User: The target is human FKBP3, a peptidyl-prolyl cis-trans isomerase. Where does this 74-residue minibinder sit on it?

Target sequence: AAAVPQRAWTVEQLRSEQLPKKDIIKFLQEHGSDSFLAEHKLLGNIKNVAKTANKDHLVTAYNHLFETKRFKGTESISKVSEQVKNVKLNEDKPKETKSEETLDEGPPKYTKSVLKKGDKTNFPKKGDVVHCWYTGTLQDGTVFDTNIQTSAKKKKNAKPLSFKVGVGKVIRGWDEALLTMSKGEKARLEIEPEWAYGKKGQPDAKIPPNAKLTFEVELVDID

Starting binder: GREEAFERAERIARRAVRRRARRYGRFRMNLQVREREDDEDGVTGIFDVRVRYEEDDEEVYRYYRRRVRIRFRN

In silico complex, binder last:
């Protein structure tokens, strides 16, 4: 079996004063293809090359030789070898390898940032009634809806929003996110329009078309 | 076969989200199959992929949905 050239020196050794440039140049000229040597300006008499190449240049070329595997006599084989890894596909009959693949990509449908951890044991299930405090904002910071009261007197009379989760009573981003929240959890939700009010928006709530919505939601109870 | 195609669809979905998630540094990723549809022409998978990482001392979850279809040539 033909031997592949192996690294003779570490980078530390290459930079060492104990290793003359001439030895590095000799190694590169012995093992590198002519095109590789031309690219790195290493063709020609070793003495002449040593006059123009410095250690940094030689270390770069040395590493490049092994990274690209552009060894003497192997350059066209190296290109073929990279394509040969793909050529085995021509002898192989797996339909999946040559089948058409389509992938629908996009941003996350929503993002949840946990602001306060819940109990991590009581999660709502589809159909449960949940009780939430919330504030909803547009991307410009405008609050479009909230059930949070700031007055102490009004706080005494405030009630959380209650609804059956997972059944379409609220926008989809809420239905999906609340199923992942435990009792007591407060989270910031960023919901793409597709899982909020979409291209129509919600004029009654002054939500424009294609609005990404931000909510802070606290899940206080699950029935 | 169709099982191998579905496994490839899952790998494609996972790889696509992993590529996006690398910018968040250390992260964890979970994939769940939401739906699988086999028909005469191929296999379609719908995958929910959750990425969890920490940013500014907050746990952040990004929920991706990826649809992958592998079509067979007859």
């Amino acid at each position: 079996a033909a031997a592949v050239p192996q690294r003779a020196w570490t980078v530390e050794q290459l930079r060492s004063e104990q290793l003359p440039k001439k030895d590095i140049i000799k190694f590169l000229q012995e093992h590198g293809s002519d095109s590789f040597l031309a690219e790195h300006k290493l063709l020609g008499n070793i003495k002449n090359v040593a006059k123009t190449a410095n250690k940094d240049h030689l270390v770069t070329a040395y590493n490049h030789l092994f990274e690209t595997k552009r060894f003497k006599g192997t350059e066209s084989i190296s290109k073929v070898s990279e394509q040969v890894k793909n050529v085995k596909l021509n002898e192989d009959k797996p339909k999946e390898t040559k089948s058409e693949e389509t992938l629908d990509e996009g941003p996350p449908k929503y993002t949840k940032s946990v602001l306060k951890k819940g109990d991590k044991t009581n999660f709502p299930k589809k159909g449960d009634v949940v009780h939430c405090w919330y504030t909803g904002t547009l991307q410009d910071g405008t609050v479009f809806d909230t059930n949070i009261q700031t007055s102490a007197k009004k706080k005494k009379n405030a009630k959380p929003l209650s609804f059956k989760v997972g059944v379409g009573k609220v926008i989809r981003g809420w239905d999906e996110a609340l199923l992942t929240m435990s009792k007591g959890e407060k989270a910031r939700l960023e919901i793409e329009p597709e899982w909020a009010y979409g291209k129509k928006g919600q004029p009654d709530a002054k939500i424009p078309p294609n609005a990404k919505l931000t909510f802070e939601v606290e899940l206080v109870d699950i029935d | 076969g169709r099982e191998e195609a579905f496994e490839r669809a899952e790998r494609i979905a996972r790889r696509a989200v992993r590529r996006r998630a690398r910018r968040y540094g250390r992260f964890r990723m979970n994939l769940q199959v939401r739906e699988r549809e086999d028909d005469e022409d191929g296999v379609t998978g719908i995958f929910d992929v959750r990425v969890r990482y920490e940013e500014d001392d907050e746990e952040v979850y990004r929920y991706y949905r990826r649809r992958v279809r592998i079509r067979f040539r007859n």

Reply: The site centres on target residues Glu100 to Val114, an acidic stretch followed by a proline-containing loop and a strand. The binder's third strand runs alongside, pairing through backbone hydrogen bonds, while its first helix reaches the target's Glu101, Leu103 and Glu105. All structures and binding effects discussed here come from computation rather than measurement. Each trial mutates the incumbent, meaning the best design so far, and is compared with it.

User: What does R20Y do in the first helix?

Reply: It ranks worse. Binder Arg20 forms a salt bridge with target Glu105, whereas the tyrosine variant cannot be placed reliably. A bulky ring may fit poorly here, so the lost charge need not be the cause.

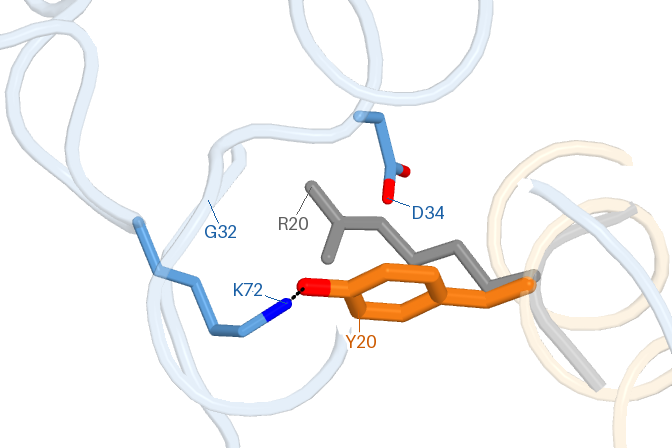
R20Y is shown with the old side chain in gray, the new one in orange, and target Gly32, Asp34 and Lys72 in blue. Here and below, any dashes link polar atoms that lie close in one sampled model; the text goes by what most predictions agree on, which may be fewer bonds.

User: And A5L, earlier in that helix?

Reply: Computed binding is about level, so the starting design stays. Neither alanine nor leucine holds a steady contact with the target. Other helix contacts rearrange without a net benefit.

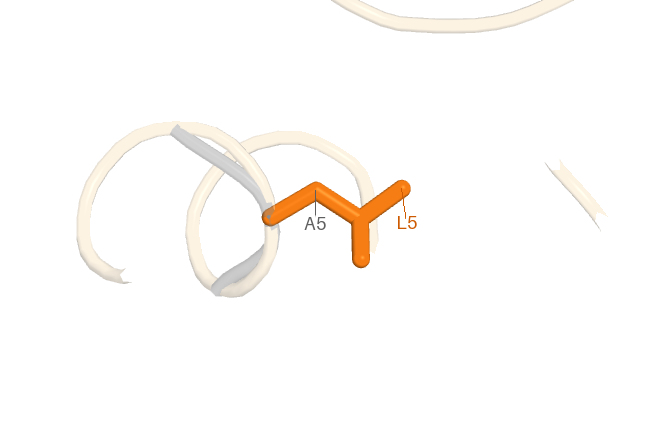
A5L is shown with no target residue close enough to draw.

User: How does R69H fare in the third strand?

Reply: It probably ranks worse. Histidine keeps arginine's backbone hydrogen bond with target Thr102, but binder Arg34 and Arg67 lose their salt bridges to target Glu176 and Asp104, while the helix picks up other partners. Any cost seems indirect.

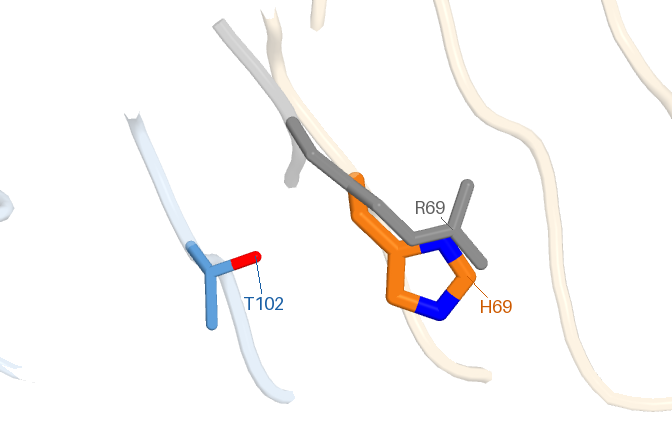
R69H appears beside target Thr102.

User: Suppose that strand takes R62W, I70Y and R71Y together.

Reply: The modelled interface deteriorates sharply. In the incumbent, binder Arg62 rests against target Pro108 and hydrogen-bonds to Thr111. Binder Ile70 lies against target Glu101, and binder Arg71 holds target Glu100 through both backbone and charge. The variant has no dependable pose. Three large rings may disrupt the strand pairing, but no single mutation can be blamed.

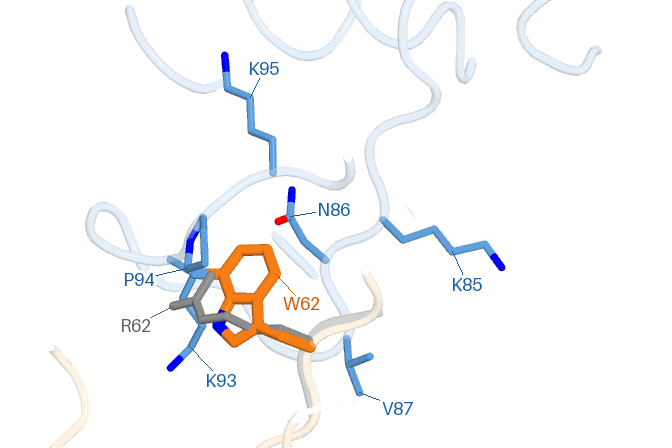
R62W is drawn with target Lys85, Asn86, Val87, Lys93, Pro94 and Lys95.

User: What about I70N alone?

Reply: Computed binding goes down. Isoleucine sits against target Glu101, and with asparagine the binder's placement becomes uncertain. Isoleucine's branched, nonpolar side chain favors strands and can cover glutamate's carbon stem, so asparagine may sacrifice both shape and packing.

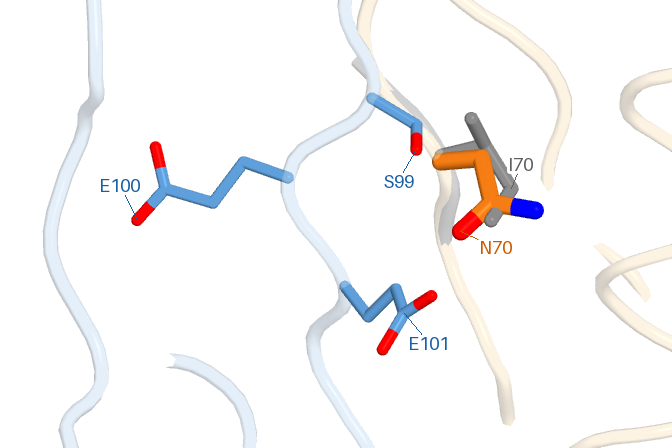
I70N is shown near target Ser99, Glu100 and Glu101.

User: What comes of I12L in the helix, plus Y61D and V68G in the third strand?

Reply: This trial ranks far worse, with no trustworthy placement. Beforehand, binder Ile12 meets target Glu101 and Leu103, and binder Val68 grazes target Thr102 and Leu103. Binder Tyr61 pairs with the backbone of target Lys112 and lies against that residue and Val114. Aspartate removes the ring and glycine may loosen the strand, though the three effects cannot be separated.

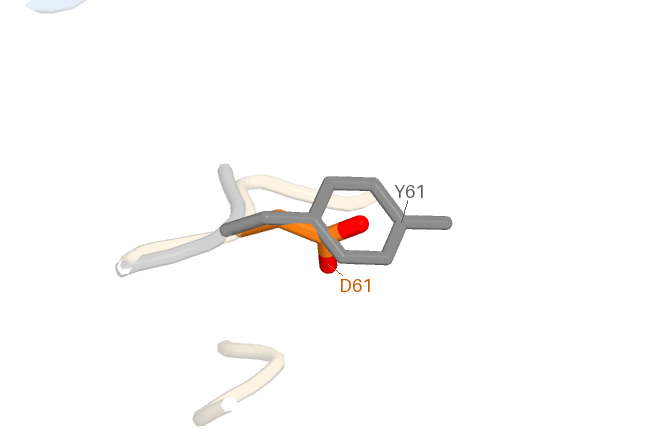
Y61D appears without any target residue in drawing range.

User: How about E58W, at the start of that strand?

Reply: Computed binding goes down steeply. Binder Glu58 has a salt bridge to target Arg188, while the tryptophan variant finds no reliable position. The large ring may be hard to accommodate, but there are no new contacts to confirm that.

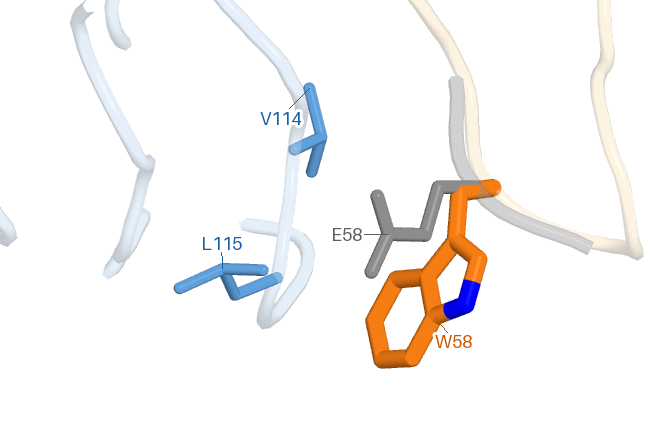
E58W is drawn beside target Val114 and Leu115.

User: What does F72Y do in the binder's terminal loop?

Reply: The ranking is essentially unchanged, and the mutation is not kept. Phenylalanine only brushes target Ser99, and tyrosine has no lasting contact, so its added hydroxyl appears to find no partner on the target.

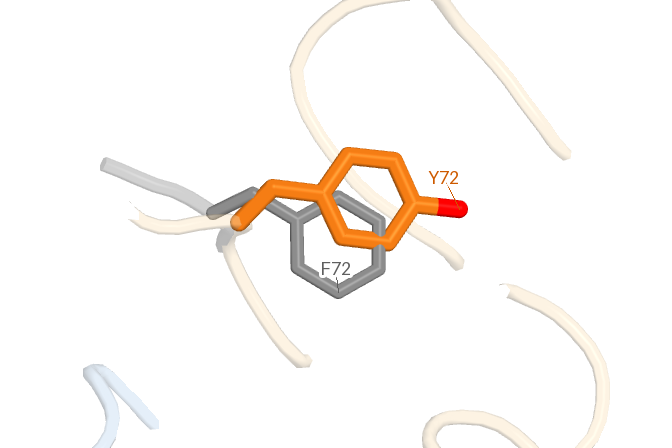
F72Y is shown with no target residue near enough to include.

User: And V60R in the third strand?

Reply: The modelled interface probably deteriorates. Valine skims target Thr111, Lys112 and Ser113. Arginine settles against Ser113 but also approaches the target's Arg188, and the salt bridge from binder Arg67 to target Asp104 disappears. Repulsion and that loss may outweigh the added packing.

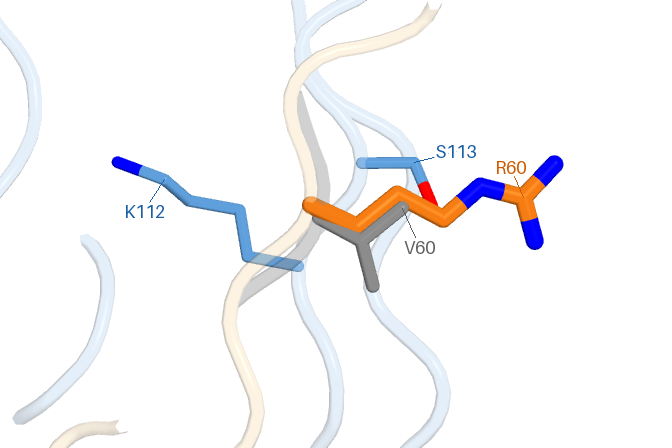
V60R appears with target Lys112 and Ser113.

User: What happens with N30R in the first strand?

Reply: It ranks better and becomes the incumbent. Neither asparagine nor arginine contacts the target steadily. The binder shifts, and its Arg34 loses the salt bridge to target Glu176, so the contacts do not explain the gain.

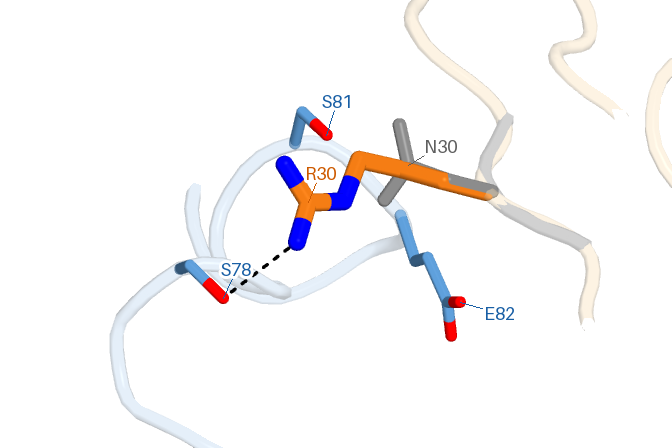
N30R is drawn with target Ser78, Ser81 and Glu82.

User: With Arg30 in place, what does the helix mutation I12A do?

Reply: The modelled interface deteriorates. Isoleucine nestles against target Glu101 and Leu103, whereas alanine scarcely reaches Glu100. The pose moves, and binder Tyr64 loses its packing with target Pro107. A larger nonpolar side chain seems to help seat the helix.

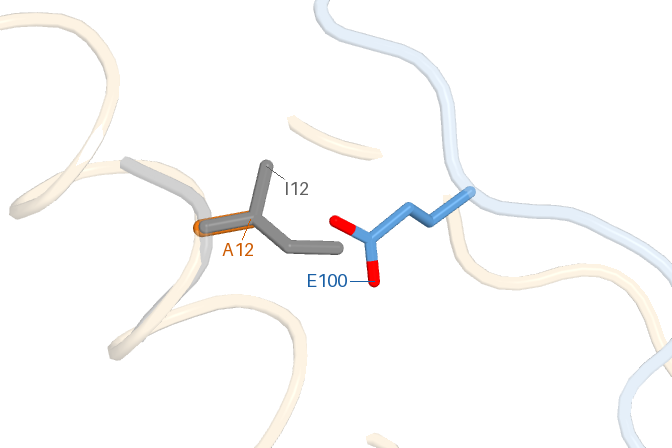
I12A is shown next to target Glu100.

User: How do E4R and R18E in the helix combine with R30E in the first strand?

Reply: Computed binding probably goes down. None of these positions has a steady target contact in the incumbent, and neither new glutamate gains one. Binder Arg4 lies against target Lys93 in a shifted pose. Those like charges may hurt, as may giving up binder Arg30, but the trial isolates neither.

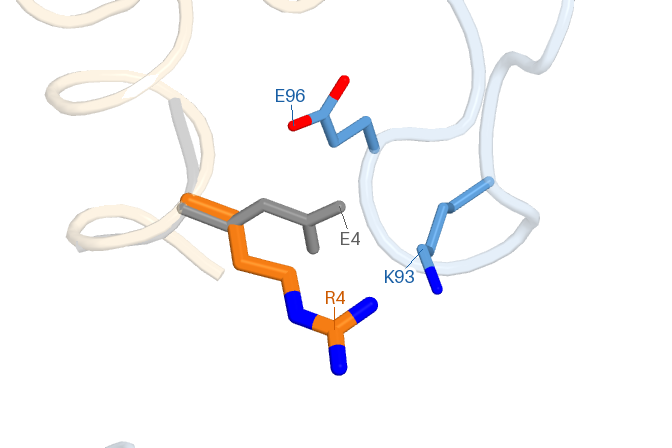
E4R appears with target Lys93 and Glu96.

User: What about R66I in the third strand?

Reply: That mutation ranks worse. Arginine lies along target Leu103 and Glu105 and hydrogen-bonds to the Gly106 backbone, while isoleucine retains only the Glu105 packing. The binder moves, and its Arg62 loses the hydrogen bond to target Thr111. Arginine's reach and polar tip both appear useful here.

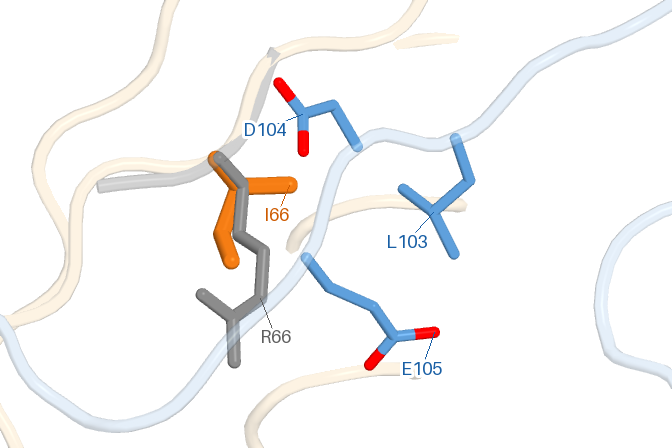
R66I is drawn alongside target Leu103, Asp104 and Glu105.

User: And E4W, R30Y and R69Y, across the helix and two strands?

Reply: Together they rank far worse, leaving the pose unresolved. Of the replaced binder residues, only Arg69 has a steady contact, its backbone bond with target Thr102. The contacts cannot show which aromatic substitution matters most.

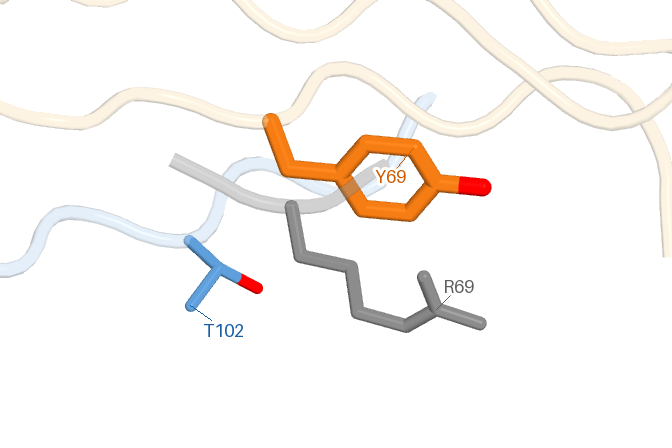
R69Y is shown beside target Thr102.

User: What does E58I do at the start of the third strand?

Reply: The modelled interface improves, and Ile58 joins Arg30 in the incumbent. Before this mutation, binder Glu58 is only in glancing contact with target Ser113, Val114, Leu115 and Arg188. Isoleucine fits against Ser113, and in the adjusted pose binder Arg19 gains a salt bridge to target Glu105. Given tryptophan's result, a compact, strand-favoring shape seems more useful than hydrophobic bulk.

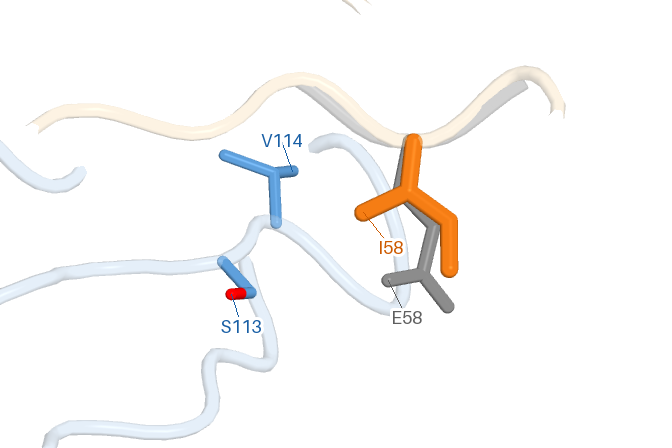
E58I appears next to target Ser113 and Val114.

User: How does R8Y fare in the helix?

Reply: It probably ranks worse. Arginine hydrogen-bonds to target Ser99 and meets Glu101 through packing and a salt bridge. Tyrosine still touches Glu101, hydrogen-bonds to target Leu89 and Asn90, and lies against Asp92, Lys93 and Pro94. However, the binder shifts, and its Arg19 and Arg67 lose their bridges to target Glu105 and Asp104. The new contacts apparently fail to repay the lost charge pairing.

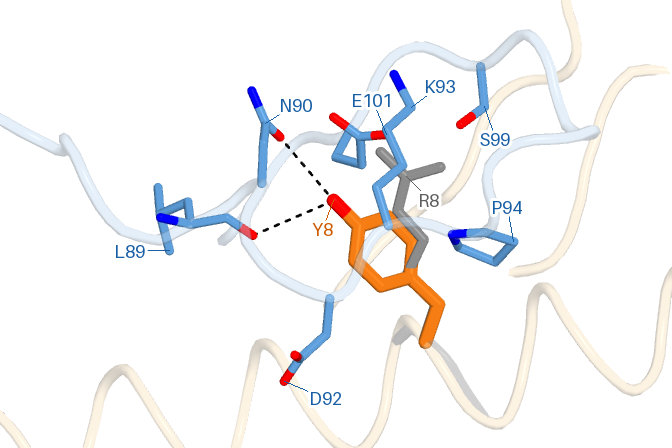
R8Y is drawn with target Leu89, Asn90, Asp92, Lys93, Pro94, Ser99 and Glu101.

User: What about D38N in the first strand?

Reply: Computed binding likely goes down. Neither side chain has a lasting target contact. The pose changes, bringing binder Glu4 near target Asn90 and the like-charged Asp92, and binder Arg8 loses its hydrogen bond to target Ser99. The link to the mutation is unclear.

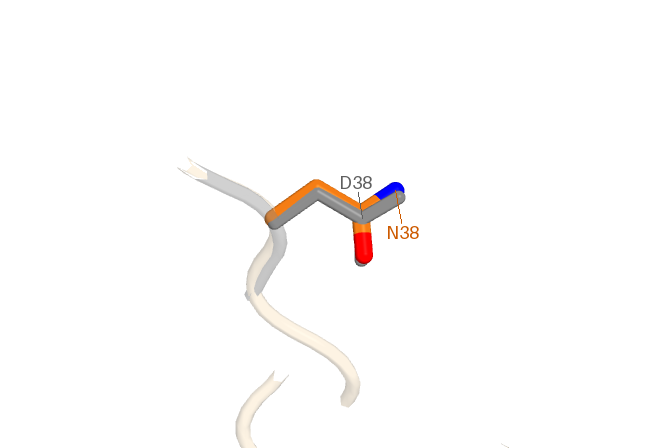
D38N is shown with no target residue within drawing distance.

User: What follows from R2Y, A5L and R20A, all in the first helix?

Reply: Computed binding goes up, and all three are kept. Binder positions 2 and 5 have no steady target contact before or after. Binder Arg20 by now only skirts target Glu105, Gly106 and Pro107, and alanine has no lasting contact. The pose shifts, but the contacts do not account for the gain. A5L alone is neutral in the starting design, and no one mutation can take the credit here.

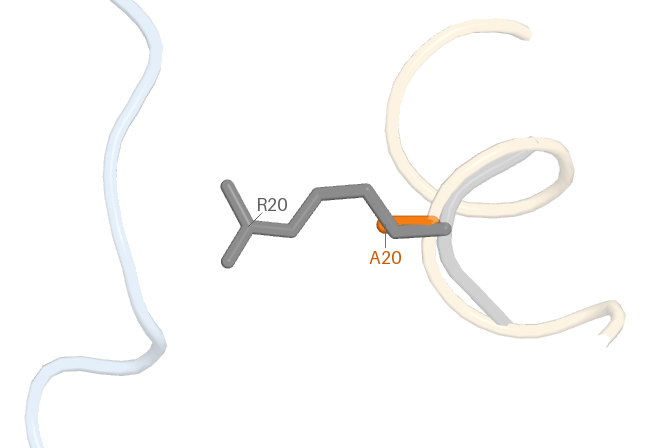
R20A appears with no target residue close enough to draw.

User: Which design is best overall?

Reply: The design carrying R2Y, A5L, R20A, N30R and E58I. It ranks far better than the start, and its interface is predicted with moderate confidence.

Final binder: GYEELFERAERIARRAVRRAARRYGRFRMRLQVREREDDEDGVTGIFDVRVRYEEDDIEVYRYYRRRVRIRFRN

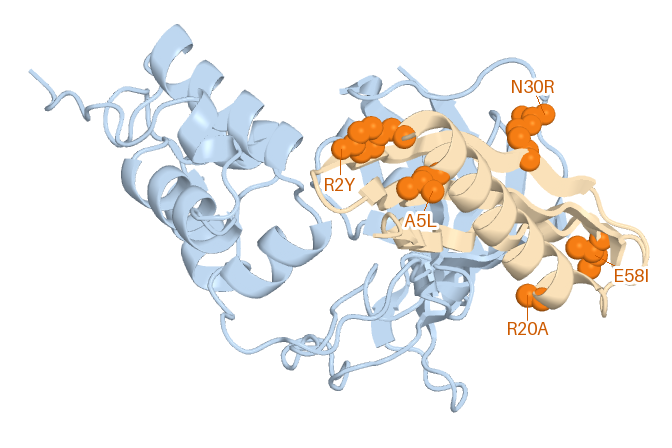
The whole final complex shows the target in pale blue and the binder in pale orange, with side chains that differ from the start as orange spheres.

User: So what does this target want from a binder?

Reply: The predictions favor a long strand, here binder residues 58 to 71, whose backbone pairs with the target between Glu100 and Val114. At one end, compact binder Ile58 suits target Ser113. Binder Tyr61 covers target Lys112 and Val114, binder Tyr63 meets target Tyr110 and Thr180, and binder Tyr64 lies on target Pro107 and Pro108, although no trial isolates these rings.

Along the acidic stretch, the models favor arginines. Binder Arg8, Arg19 and Arg67 pair with target Glu101, Glu105 and Asp104, respectively, and binder Arg66 reaches the backbone of target Gly106. Nonpolar packing from binder Ile12 and Ile70 around target Glu101 supports this arrangement. Positions without steady contacts can matter too, as the unexplained preference for binder Arg30 shows.

The predictions argue against shrinking binder Ile12, making Ile70 polar, or giving up Arg66's reach, and probably against replacing Arg8 or Arg69 or placing a positive charge at binder position 60. They also disfavor tyrosine at 20, tryptophan at 58, and adding several large rings to the pairing strand at once.